User: The target is the bacterial Activator of Hsp90 ATPase homologue 1/2-like C-terminal domain-containing protein.

Target sequence: MSPTICVDQFVAAPPEKVWRLLTEPDLLRRWWAEGEVAAVVGHQFELDMPGFGKQPCKVLEVDPPHRFVYTFTAAWTLAWTLEPEGAGTRVFLEHSGFDRNDKRMADAFLRMGPGWRDVVLPRLAAAVTATVDGAEKAAVGE

Starting minibinder: SFERLVRRALRFIRRVFRRRGDRRAEEEVVARVEAKAESDPPERANVFATVLDLRFPLGFGEELFRFQRSVRHLPAEEKYAAILDFLEERLR

Backbone model:
């Protein structure tokens, strides 16, 4: 059985706003990675994350504001799904393509699952709140 | 009904925190859920986010992930009823 990392997180913003944090480079780097991401099937780009270096990506699926899928590091696939939940969004991530017979991938699987669940997805949730609060406060106070 | 689902959610939350032996956390989470339940319709459904983001044993999280996806198309009250059924059966 090929291992897949499956994590989900509530985010206190509607799917359309969360979509922007997944698909706009300036917003993506606030919580995860730098790169010229775009919501266009076939778009190729690189994501630059501390500790991994530049990783090639290619967009496979785009269904705004609900689904965004791209290859990541050539071997892996990241599938993001956004579902309405109350007044916010539940963000689902599937990270697949781990070869259990490759020791480096097996080690990565053990580290990255907790990394997604306990660090990266919480940063996404926080970035949505900070973006809204910061923009609103700057407009009002300035 | 929404009120019936909230009572089920609160009962489940209390059971979880009773197992953990953390009465102060239980009271805080229960109060937050009760406040959310009194909100207007779109916000009051955030009650169920509290249940879904409770920490669960390793491995169970993937089962819950897949179950949520399998029922995502149901109307909200039916979806959360099914999720509570799933949780109640598996975390007794």

Expert: All structures and outcomes here come from computation, not from measurements of binding.

User: What happens with D53W, R66N and R72Q together?

Expert: This mutant is predicted to be strongly deleterious, with no reliable binding pose. The binder's Asp53 and Arg72 originally form salt bridges with the target's Arg90 and Glu83, while its Arg66 only grazes the surface. Losing both charge pairs may matter, but no single mutation can be blamed.

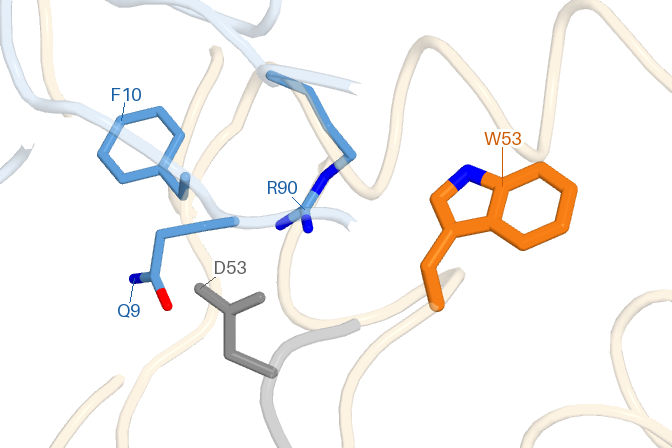
D53W overlaid on the earlier pose near Gln9, Phe10 and Arg90, with the old side chain gray, the new one orange and target residues blue. Dashes in these pictures mark polar contacts in a single prediction; the text follows the consensus of the predictions, so the two can differ.

User: What about N46H, D53Y and F65Y?

Expert: The prediction is strongly deleterious, and the placement becomes uncertain. The binder's Asn46 normally hydrogen-bonds to the backbone of target Ala87, and its Phe65 rests on target strand residues Cys6 to Asp8 and Phe92 to Glu94. Tyrosine may bury a hydroxyl there, though Asp53's charge disappears too.

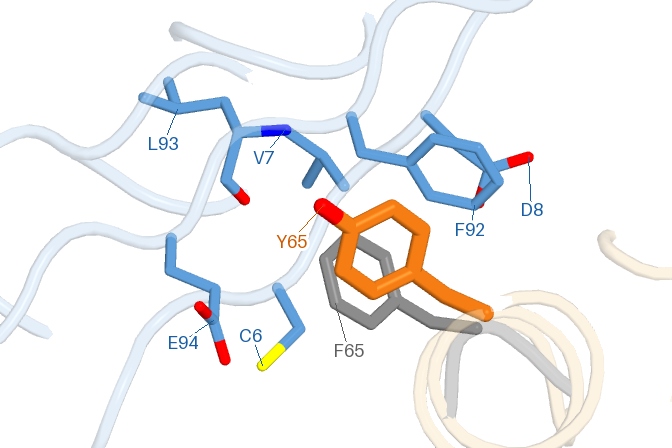
F65Y overlaid on the earlier pose near target Cys6, Val7, Phe92 and Leu93.

User: And A45E, in helix 3?

Expert: It is predicted to be beneficial. Alanine hardly reaches the target's loop at Gly86, whereas the longer glutamate lies against that residue and hydrogen-bonds to its backbone, which may explain the gain. Binder Leu58 also picks up target Gly113, although binder Arg55 approaches the like-charged target Arg117. This mutant becomes the incumbent.

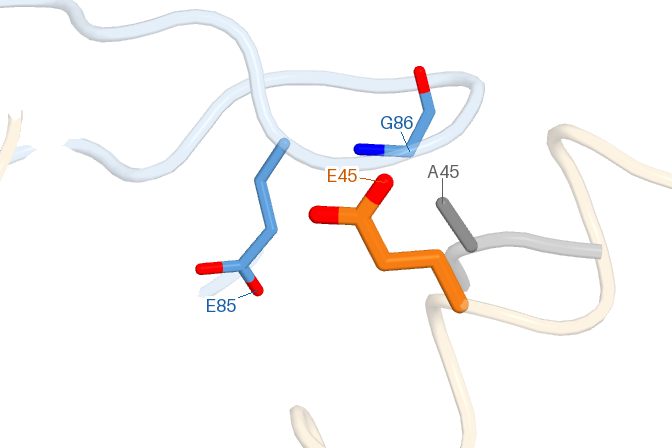
A45E beside target Glu85 and Gly86.

User: Suppose we add R55I, E62D and R72M.

Expert: Together they are predicted to be beneficial, and all three carry forward. Ile55 makes no lasting contact, giving up a salt bridge to target Asp118 but ending the possible repulsion from Arg117. Asp62 touches target Cys6 as glutamate did. Met72 trades the salt bridge with target Glu83 for packing against both Glu83 and Phe92, a reasonable use of a flexible, nonpolar side chain.

Elsewhere, binder Ala49 gains contacts with target Glu85 and Arg90, while the Glu45 hydrogen bond and Leu58 contact vanish. The credit cannot be divided among the mutations.

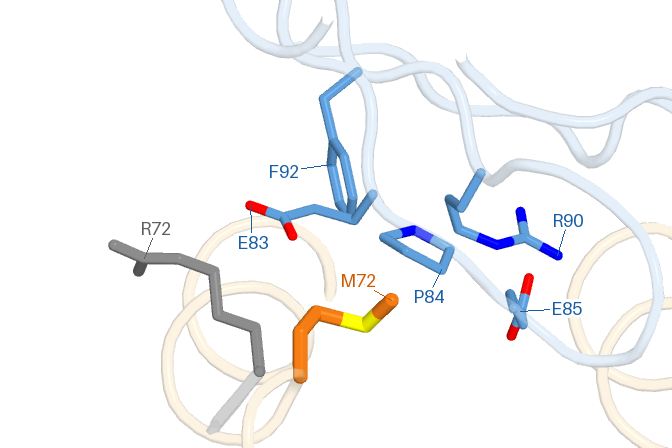
R72M near target Glu83, Arg90 and Phe92.

User: How does D53W fare alone?

Expert: It is predicted to be severely deleterious, leaving no dependable pose. In the incumbent, Asp53 in helix 3 forms salt bridges with target Arg90 and Arg117, touches Gln9 and hydrogen-bonds to Phe10's backbone. Bulky, uncharged tryptophan is probably a poor match for that polar site.

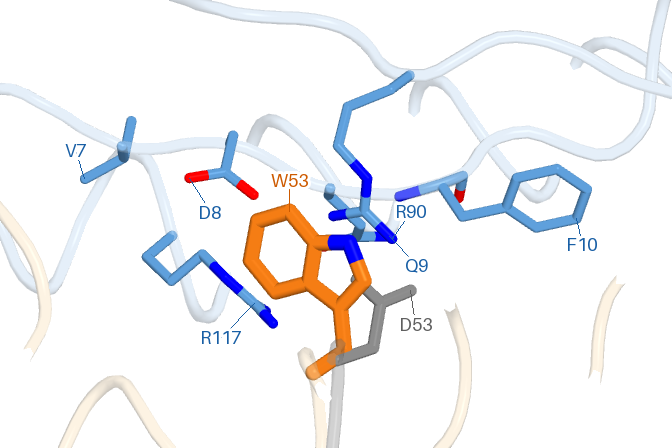
D53W overlaid on the earlier pose near target Phe10, Arg90 and Arg117.

User: What does R69V do, in helix 4?

Expert: A strongly deleterious effect is predicted, with no settled pose. The binder's Arg69 lies against target Phe92, hydrogen-bonds to Thr81 and forms a salt bridge with Glu94, despite the nearby Arg67. Valine has neither the reach nor the polar groups to do the same.

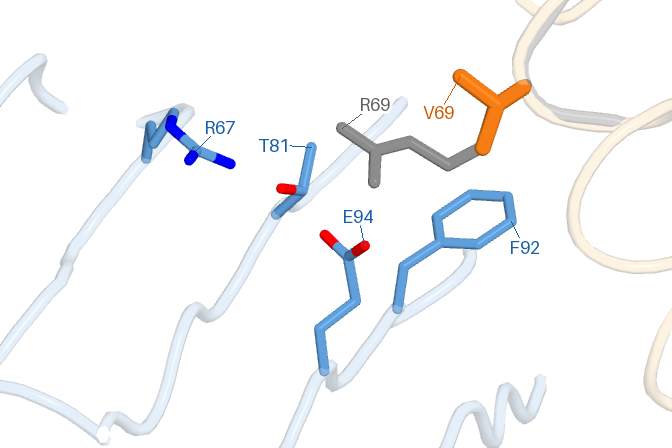
R69V overlaid on the earlier pose near target Thr81, Phe92 and Glu94.

User: How about A49E, D53E and R69D?

Expert: The combination is predicted to be highly deleterious, and no clear complex emerges. The binder's small Ala49 sits against target Phe10 and Glu85, so glutamate could crowd them and repel Glu85. Asp69 would face another target acid, Glu94, and Glu53 keeps its charge but may overreach. Any of these could contribute.

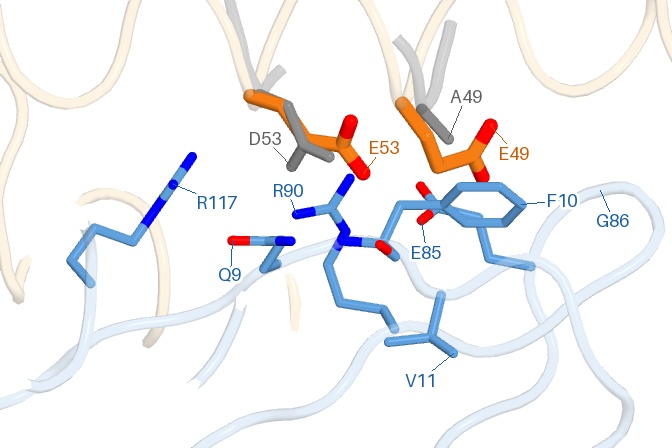
D53E and A49E overlaid on the earlier pose near target Phe10, Glu85, Arg90 and Arg117.

User: What if the mutation is R69Y?

Expert: That is predicted to be strongly deleterious, without a trustworthy pose. Tyrosine could in principle pack on target Phe92 and donate a hydrogen bond, but it cannot replace arginine's salt bridge to Glu94.

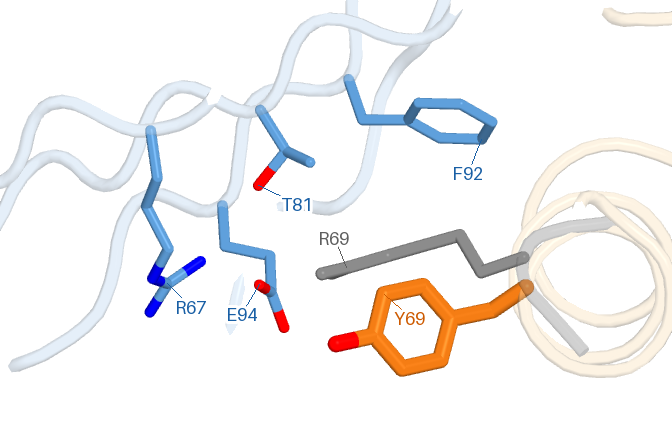
R69Y overlaid on the earlier pose near target Thr81, Phe92 and Glu94.

User: And P42G, in helix 3?

Expert: The predicted effect is strongly deleterious. Pro42 only brushes target Ala87, and glycine makes no stable contact. Further away, binder Leu52 loses target Arg90 and binder Asp53 loses its backbone hydrogen bond to target Arg117, though new polar contacts form with target Gln9 and Glu85. The local contacts do not explain so large a drop; proline's rigidity may help position the helix.

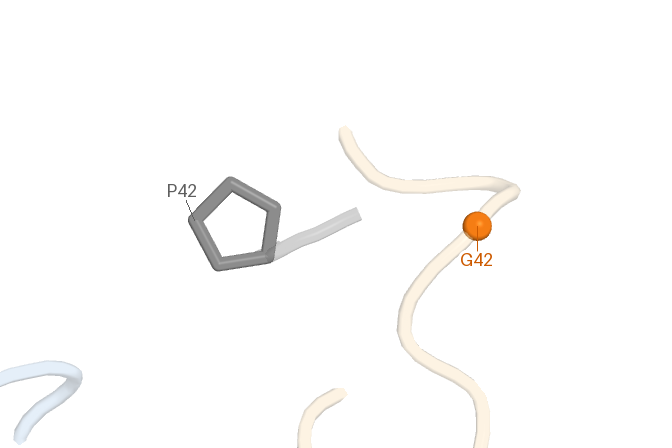
P42G, with the old binder overlaid on the new pose and no target residue close enough to draw.

User: What comes of E45D, F65R and Y80W?

Expert: They are predicted to be strongly deleterious, and the binder adopts a different pose. Asp45 no longer holds target Gly86, and Arg65 has no consistent partner. Tyr80, in helix 5, hydrogen-bonds to target Glu85 in the incumbent, but Trp80 lands on target Gly51. Putting a charge in place of the extensively packed Phe65 is a plausible but unproven cause.

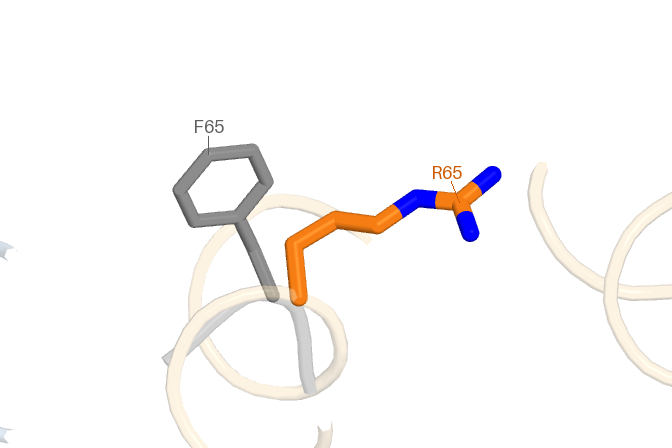
F65R, with the old binder overlaid on the new pose and no target residue close enough to draw.

User: What is the outcome for R69W?

Expert: Tryptophan here is predicted to be severely deleterious, and the pose is unresolved. It offers a broad surface for target Phe92 but no charge for Glu94. Valine and tyrosine share that lack, suggesting that packing alone cannot replace arginine.

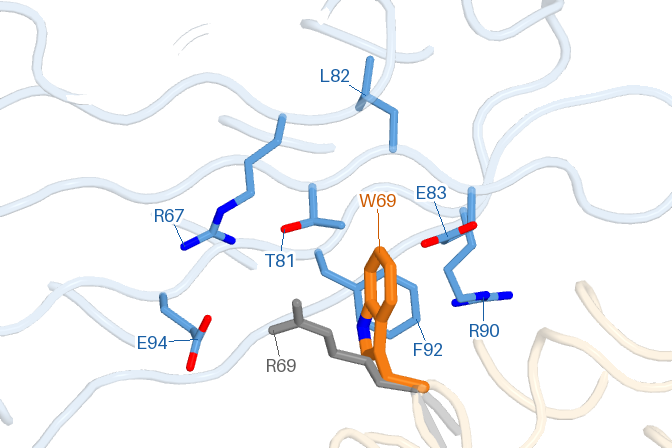
R69W overlaid on the earlier pose near target Thr81, Phe92 and Glu94.

User: Consider Q68Y, R69Q and Y80R.

Expert: This set is predicted to be strongly deleterious, with no convincing placement. The binder's Gln68 normally hydrogen-bonds to target Asp8 and touches Phe92, where tyrosine may be too large. Gln69 lacks the charge for target Glu94, and Arg80 replaces the ring that rests on target Glu85. Their effects cannot be separated.

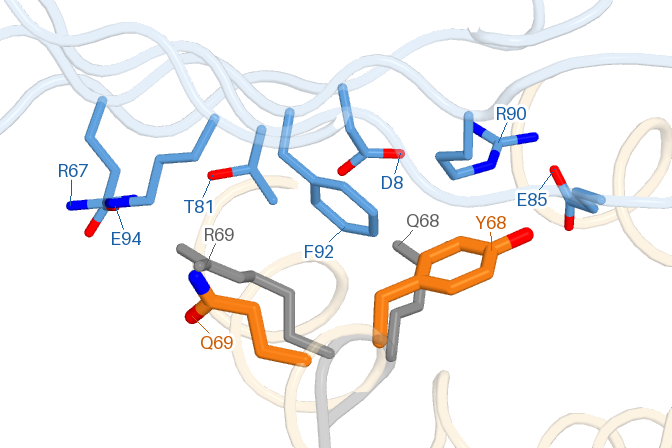
Q68Y and R69Q overlaid on the earlier pose near target Asp8, Phe92 and Glu94.

User: And P42A, F56D and K79R?

Expert: These are predicted to be highly deleterious. The binder's Phe56 packs against target Val7 and Arg117, whereas Asp56 loses that packing and sits near the negative Asp8, a likely penalty. Arg79, like the lysine, scarcely touches the target. Ala42 has no steady contact, and the same Leu52 and Asp53 contacts disappear as with P42G, so losing proline may also matter.

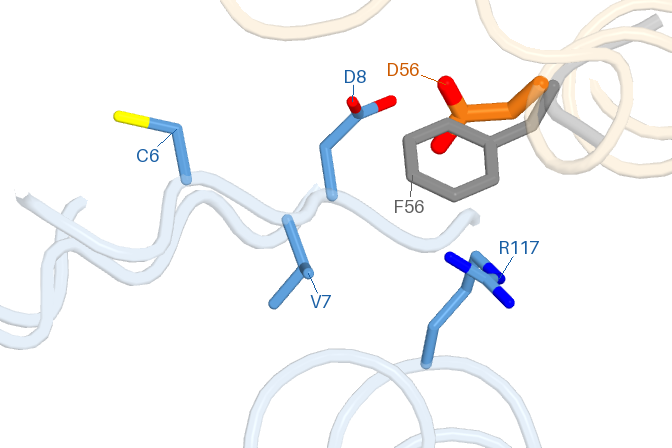
F56D near target Val7, Asp8 and Arg117.

User: What about A49S, D53E and Y80M?

Expert: The mutant is predicted to be strongly deleterious and has no well-defined pose. Serine adds polarity beside target Phe10, glutamate lengthens the acid serving target Arg90 and Arg117, and methionine cannot reproduce tyrosine's hydrogen bond to target Glu85. None is tested alone.

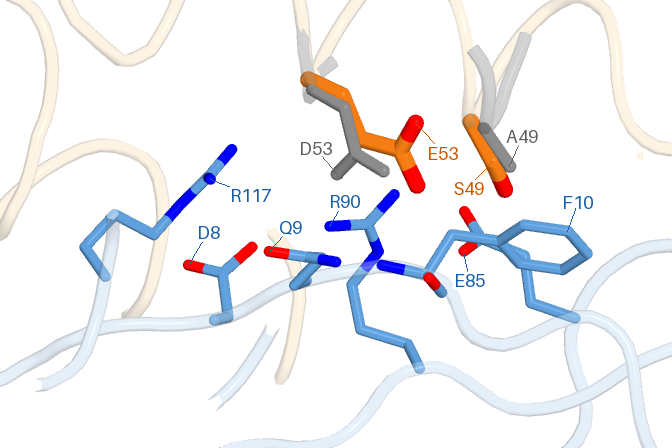
D53E and A49S overlaid on the earlier pose near target Phe10, Glu85, Arg90 and Arg117.

User: How does D53N compare with the incumbent?

Expert: It is predicted to be strongly deleterious. Asparagine still hydrogen-bonds to the target's Phe10 backbone and to Arg90, but both salt bridges and the contact with Arg117 are gone. Since the shape barely changes, the negative charge appears essential, even with target Asp8 nearby.

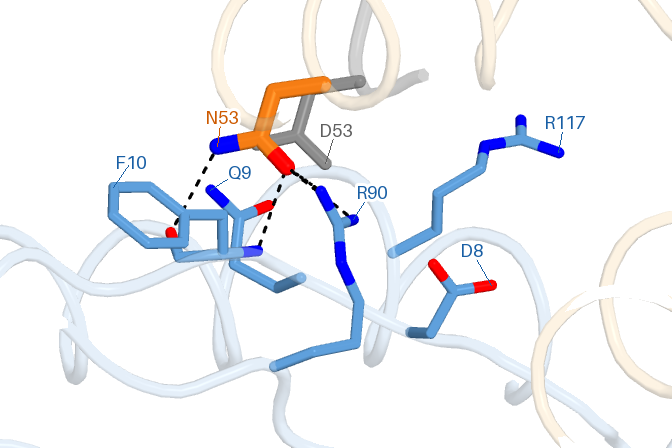
D53N among target Asp8, Phe10, Arg90 and Arg117.

User: And F65L, in helix 4?

Expert: Leucine is predicted to be strongly deleterious, yielding no reliable pose. It remains hydrophobic, but probably cannot cover the target strands around Val7 and Phe92 as phenylalanine's broad, flat ring does.

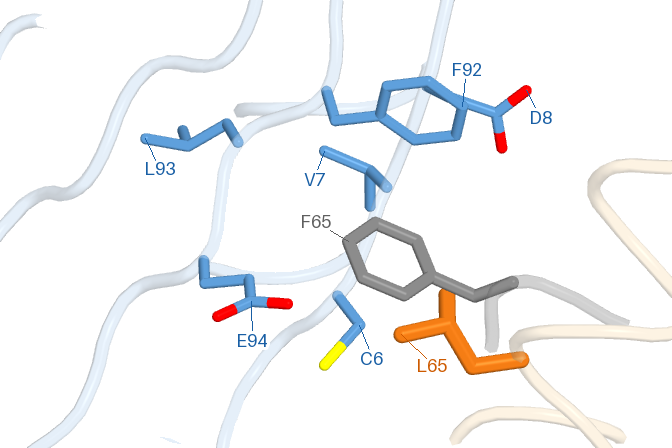
F65L near target Cys6, Val7, Phe92 and Leu93.

User: Which design is best overall, and what does this target want?

Expert: The best carries A45E, R55I, E62D and R72M. It is predicted to be far better than the start, with a confidently modelled interface.

Its sequence is: SFERLVRRALRFIRRVFRRRGDRRAEEEVVARVEAKAESDPPERENVFATVLDLIFPLGFGDELFRFQRSVMHLPAEEKYAAILDFLEERLR

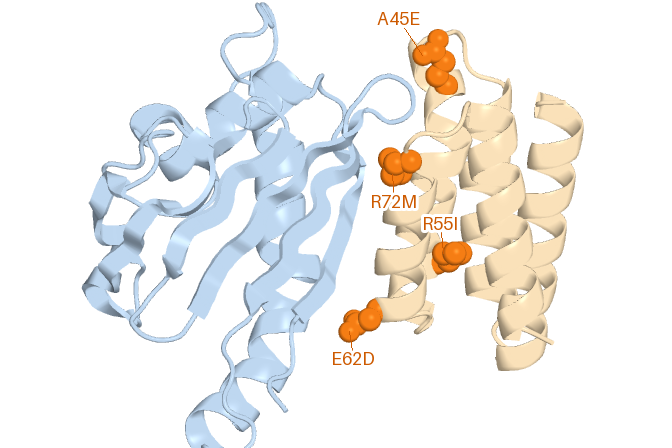
The final complex, with the target pale blue, the binder pale orange and side chains that differ from the start as orange spheres.

The predictions favor three binder anchors: a short acid, Asp53, for target Arg90 and Arg117; an aromatic ring, Phe65, across the target's strands; and a long, positive Arg69 for target Glu94 and Thr81. They also favor proline at binder position 42 and glutamate at 45, beside the target's Gly86 loop.

Support is less direct, coming from combined mutations, for the binder's small Ala49, hydrophobic Phe56 and Met72, uncharged Ile55, and hydrogen-bonding Asn46, Gln68 and Tyr80. The predictions argue against neutralizing position 53 or 69, shrinking the side chain at 65, or making position 42 flexible, and more tentatively against adding acids near the target's Asp8, Glu85 or Glu94.